Scientist: The target is a DUF4248 domain-containing protein from Bacteroidales: MKNSNCETMGDEAEELPVHPYSKSELARAYAPEIGDRSALNRLSRWMRRNEELYSALLQTGYRPTQQIFTCKQVGLIFEYLGRP

The starting nanobody, numbered sequentially along its chain, is: DVQLVESGGGLVQAGGSLRVSCAASGRTDDDLTVGWFRQAPGKEREFVAAIQWAIGRTYYADSVKGRFTISRDSAKNTVYLQMNSLKPEDTAVYYCAAVEQYFVRGIDLSDKYDYWGQGTQVTVSS

Colleague: All structures and binding outcomes here are computed predictions, with no measurements behind them.

Scientist: In the first trial, is D to Q at binder position 31 likely to hurt the interaction?

Colleague: Yes, the predicted loss is large. D31, in CDR1, forms salt bridges with the target's R45 and R49 and a hydrogen bond to its W46. Glutamine lacks the negative charge, which may be why the variant has no reliable pose. The starting design remains the reference, our best so far.

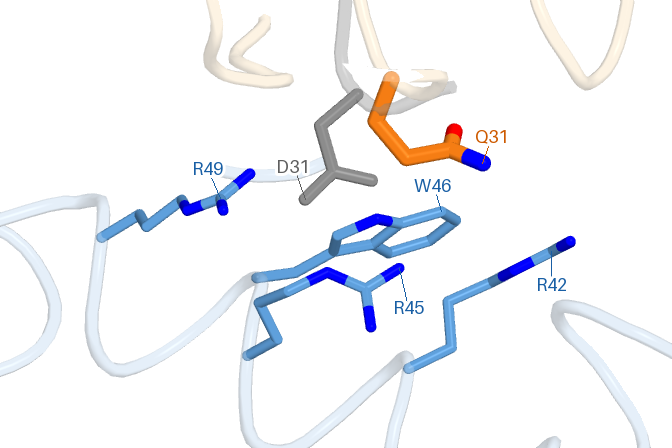
D to Q at position 31, laid onto the earlier pose, with the old side chain gray, the new one orange and target R42, R45, W46 and R49 blue. Dashes in these pictures mark polar contacts in a single prediction; the description keeps to bonds found in a majority of the models.

Scientist: How would you classify A to G at position 54 with V to S at position 104?

Colleague: As predicted to reduce affinity. A54 in CDR2 only grazes target R42 and W46, while V104 in CDR3 pairs its backbone with target Y80 and rests against L81 and G82. Both edits remove nonpolar surface, but without a dependable pose I can't assign blame.

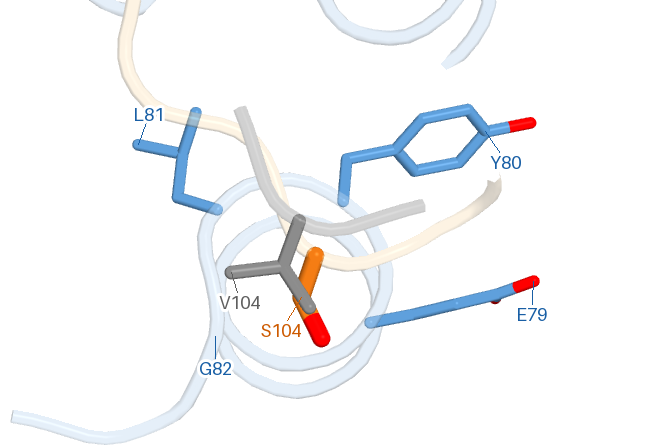
V to S at position 104, beside target E79, Y80, L81 and G82.

Scientist: What's the verdict on D to Q at position 31 with Y to V at position 102?

Colleague: Favorable: stronger predicted binding. Q31 gives up the salt bridges and lies against target W46 and R49. V102 in CDR3 keeps tyrosine's packing on target W46 and L81 and adds a backbone hydrogen bond to N50. The binder's D29 loses its salt bridge to target R49, but its D30 gains one to R45, its Q52 bonds to the L81 backbone and its A54 meets W46.

Since Q31 alone fares badly, the smaller valine probably allows this rearrangement. Both edits enter the reference.

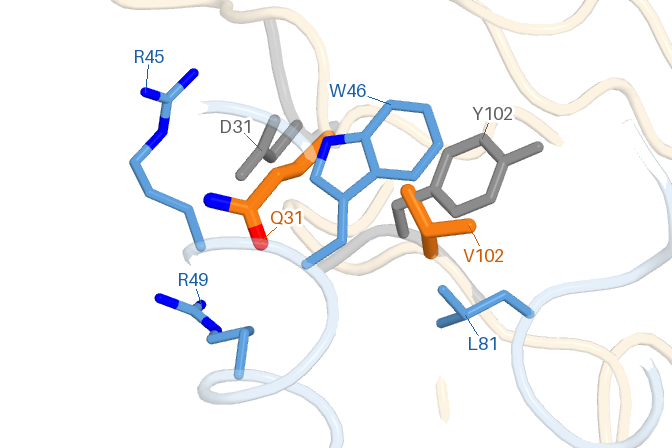
D to Q at position 31 and Y to V at position 102, with target R45, W46, R49 and L81.

Scientist: Would D to N at position 30 with V to L at position 102 beat that reference?

Colleague: Probably not; it is predicted to fall far short, with no convincing pose. The binder's D30 forms salt bridges with target R42 and R45, which neutral asparagine cannot do. Leucine also adds bulk against target W46 and L81, so either edit could be responsible.

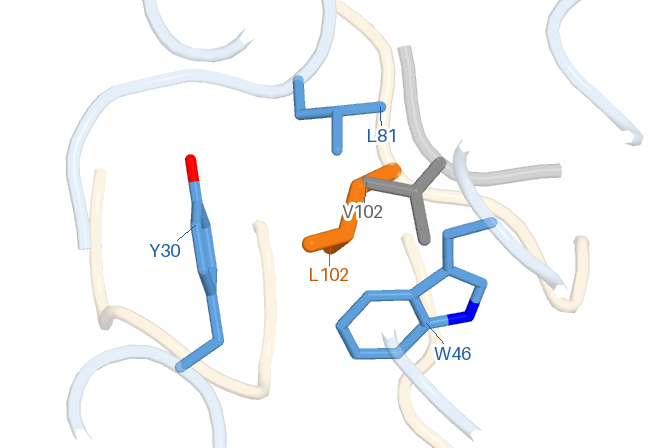
V to L at position 102, near target Y30, W46 and L81.

Scientist: Is D to W at position 30 with R to V at position 57 likely to hurt?

Colleague: Yes, badly, by prediction, and the pose is uncertain. Tryptophan puts a bulky, uncharged ring beside the target's arginines. Valine cannot reproduce the hydrogen bonds from R57, in CDR2, to the backbone of target R83 and P84. Both losses could matter.

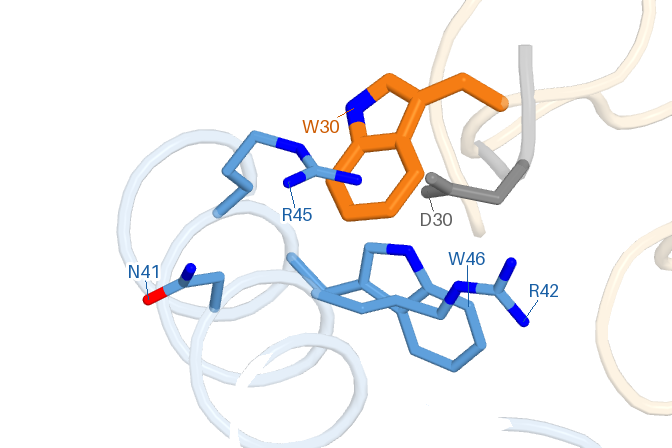
D to W at position 30, laid onto the earlier pose, with target N41, R42, R45 and W46.

Scientist: How do you class V to L at position 102 with R to F at position 105?

Colleague: Strongly affinity-reducing in the prediction, again without a trustworthy pose. R105 in CDR3 forms a salt bridge with target E79 and a hydrogen bond with Y80. Phenylalanine offers packing but no charge, though the accompanying leucine clouds the cause.

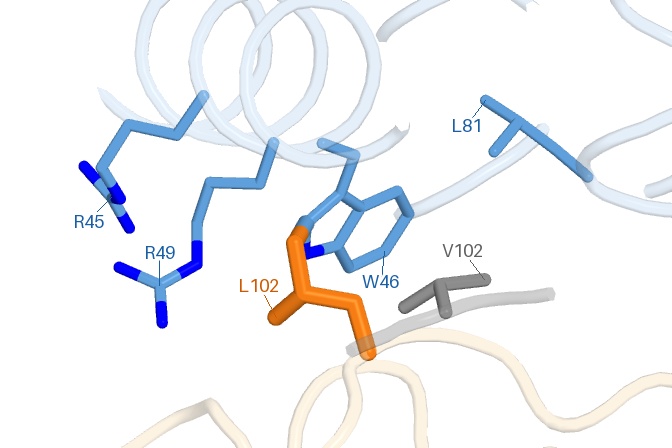
V to L at position 102, with target R45, W46, R49 and L81.

Scientist: What's the verdict on R to L at position 57 alone?

Colleague: Unfavorable: much weaker predicted binding. Leucine touches target G82 but loses the hydrogen bonds to R83 and P84, and the binder's I55 comes away from P84. Arginine's long, charged side chain seems better suited to the target's chain end.

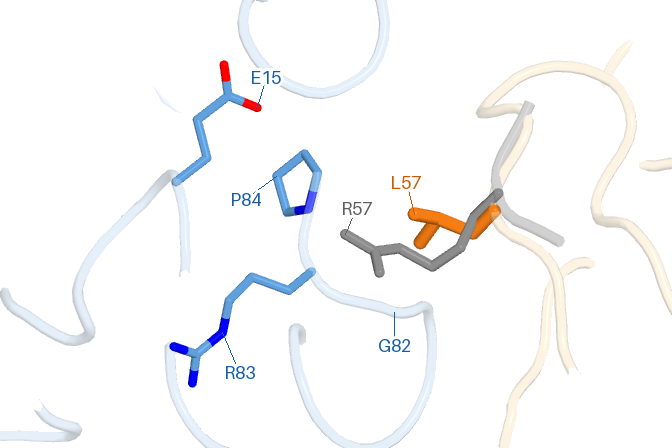
R to L at position 57, with target E15, G82, R83 and P84.

Scientist: Would F to V at position 103 outdo the reference?

Colleague: Probably not; the predicted drop is large and no clear pose emerges. F103 only brushes target N50 and Y80, so its contacts don't explain this. The ring may support the shape of CDR3.

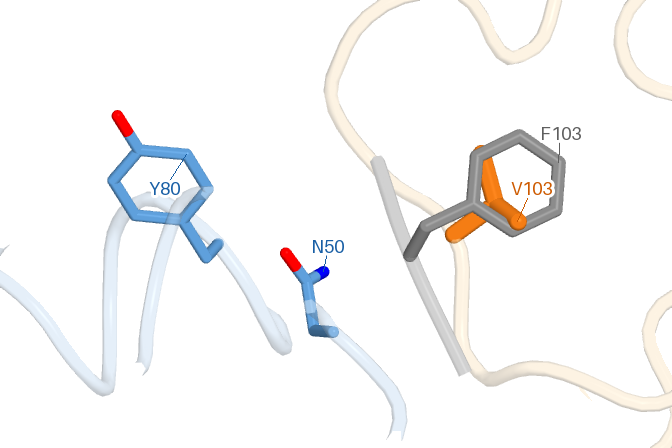
F to V at position 103, near target N50 and Y80.

Scientist: Is A to V at position 54 with R to V at position 105 likely to do harm?

Colleague: Yes, considerable harm is predicted. V54 keeps contact with target W46 and also reaches R42. V105 still leans on target Y80 but loses the hydrogen bond to it and the salt bridge to E79. I suspect the lost charge, although crowding at binder position 54 could contribute.

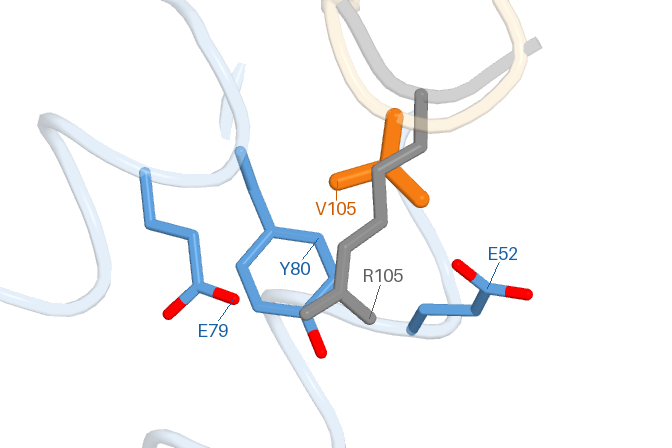
R to V at position 105, with target E52, E79 and Y80.

Scientist: How would you classify Q back to D at position 31 with R to Y at position 57?

Colleague: As predicted to reduce affinity sharply. D31 regains its salt bridges to target R45 and R49, but the binder's D30 loses its own to R42 and R45. Y57 rests on target P84 without arginine's hydrogen bonds. The aspartates may compete for the same patch, but this pair cannot separate the edits' effects.

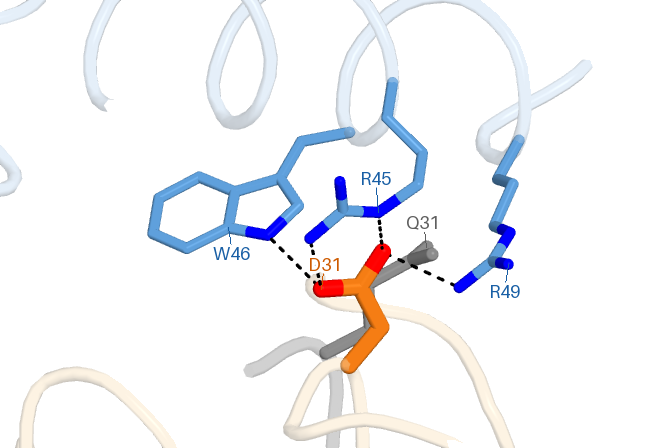
Q to D at position 31, with target R45, W46 and R49.

Scientist: And the verdict on Q to R at position 52?

Colleague: Unfavorable: binding is modelled as much weaker. Arginine keeps this CDR2 position's hydrogen bond to the target's L81 backbone and adds one to R83, yet the binder's I55 loses its packing on P84. The longer side chain may unsettle the neighboring fit.

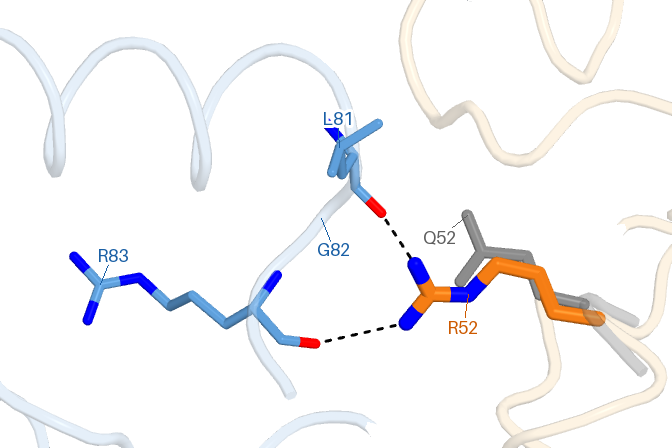
Q to R at position 52, with target L81, G82 and R83.

Scientist: Would R to Y at position 57, on its own, beat the reference?

Colleague: Probably not; it is expected to trail by a wide margin. Tyrosine does bond to the backbone of target R83 and P84 here. However, the binder's Q52 loses its bond to target L81, and its I55 leaves Y30 and P84. As with leucine, replacing arginine appears to disturb the rest of CDR2.

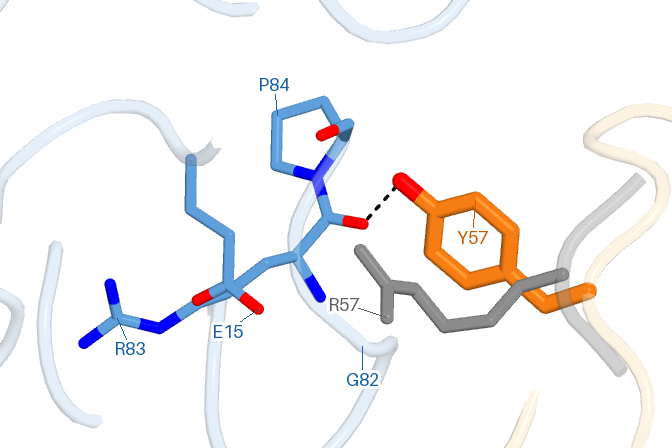
R to Y at position 57, with target E15, G82, R83 and P84.

Scientist: Is Q to I at position 101 likely to hurt?

Colleague: No, it is predicted to help. In CDR3, glutamine lies against target R49, whereas isoleucine settles on N50, and the binder's V104 regains contact with G82. Glutamine makes no hydrogen bond in the reference, so a branched, nonpolar side chain may seat the loop better at little cost. I101 joins the reference.

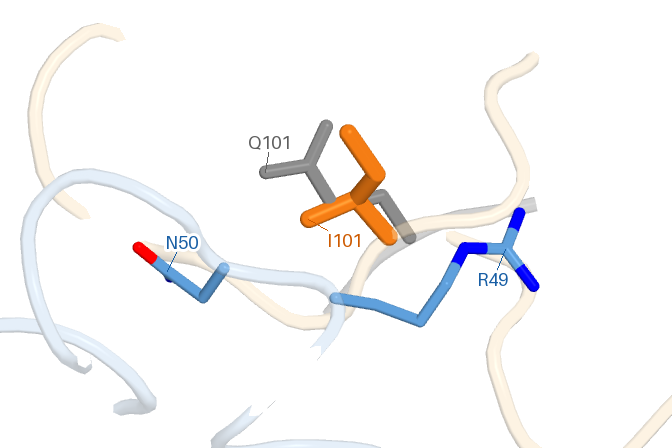
Q to I at position 101, beside target R49 and N50.

Scientist: How do you class V to A at position 104?

Colleague: Affinity-enhancing, by prediction. Alanine gives up packing on target G82 but keeps the backbone hydrogen bond with Y80, and the binder's R105 gains a backbone bond with E79. A smaller side chain may let the backbones pair more closely. Serine is small too, but it is polar and came with a second edit. A104 is carried forward.

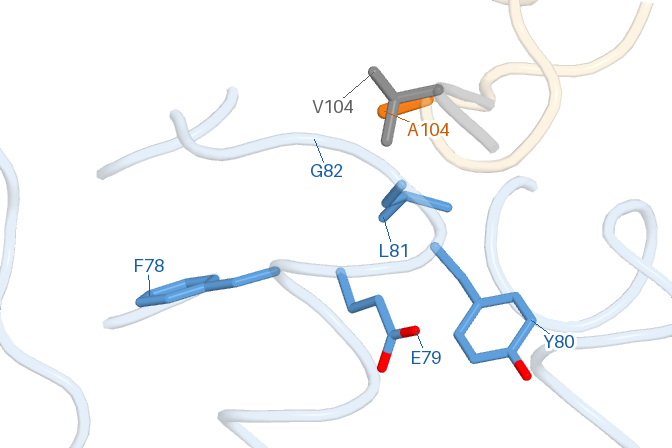
V to A at position 104, with target F78, E79, Y80, L81 and G82.

Scientist: What's the verdict on V to L at position 102 with F to I at position 103?

Colleague: Unfavorable: far weaker predicted binding. L102 keeps valine's contacts with target W46, L81 and N50, and I103, like phenylalanine, only skims the target. The binder's D29 even gains a salt bridge to R49, so the contacts leave the loss unexplained. Losing the ring would fit the result for valine at 103, but leucine may share the blame.

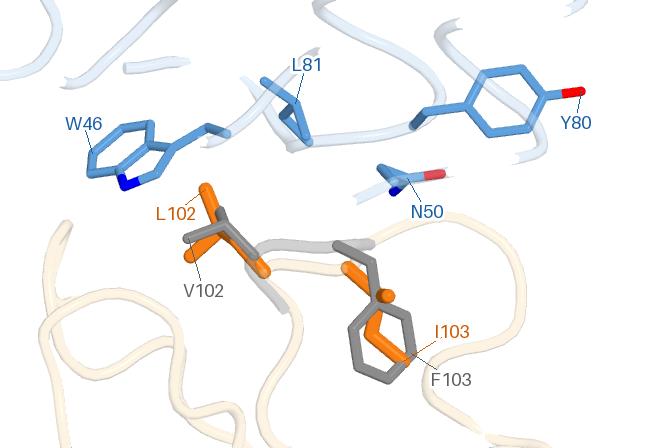
V to L at position 102 and F to I at position 103, with target W46, N50, Y80 and L81.

Scientist: Would D to S at position 29 beat the reference?

Colleague: Probably not; they are predicted to be about even. Neither residue holds a lasting target contact at this CDR1 position, so the charge seems dispensable here. The reference keeps D29.

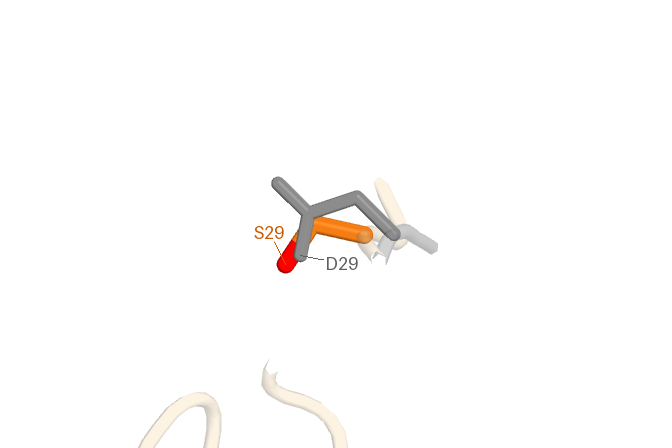
D to S at position 29, with no target residue close enough to be drawn.

Scientist: Is Y to E at position 59 likely to hurt?

Colleague: Yes, weaker binding is predicted. Y59 in CDR2 only grazes target G82, and glutamate makes no lasting contact. The binder's R57 loses its salt bridge to target E15 and its bond to P84, while its R105 loses the backbone bond with E79. The new negative charge may draw R57 out of place.

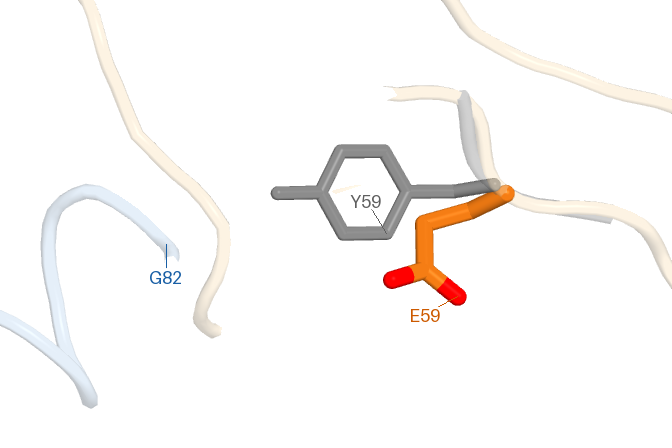
Y to E at position 59, near target G82.

Scientist: Which design is best overall?

Colleague: The one with Q31, I101, V102 and A104, which has a confidently modelled interface and is predicted to bind far better than the start: DVQLVESGGGLVQAGGSLRVSCAASGRTDDQLTVGWFRQAPGKEREFVAAIQWAIGRTYYADSVKGRFTISRDSAKNTVYLQMNSLKPEDTAVYYCAAVEIVFARGIDLSDKYDYWGQGTQVTVSS

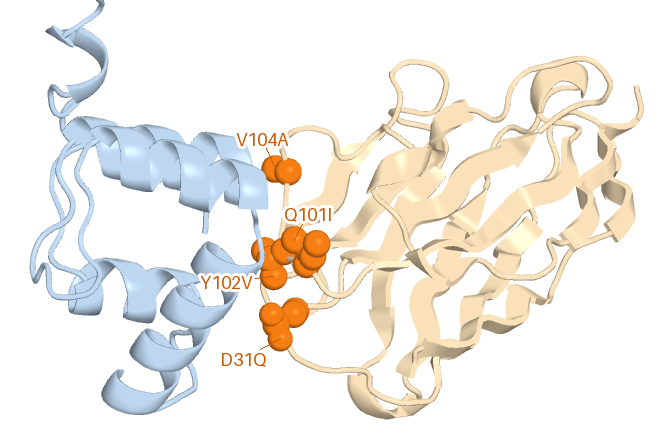
The final complex, with the target pale blue, the binder pale orange and side chains that differ from the start as orange spheres.

Scientist: What does this target want from a binder?

Colleague: The predictions favor complementary charges around a compact, nonpolar center. Binder D30 faces target R42 and R45, while binder R57, R105 and K112 pair with target E15, E79 and E52, respectively, though K112 goes untested. In the center, binder A54, I55 and V102 cover target W46, and I101 lies against R49 and N50. Glutamine suits binder position 31 when valine occupies 102, and alanine at 104 appears to ease backbone pairing with target E79 and Y80.

They also favor keeping the binder's Q52, F103 and Y59, although the last two hardly touch the target. Avoid replacing its R57, and be wary of uncharged residues at 30 or 105 and leucine at 102, whose poor results all come from paired edits. An added contact seems to be worth little if it displaces the neighboring ones.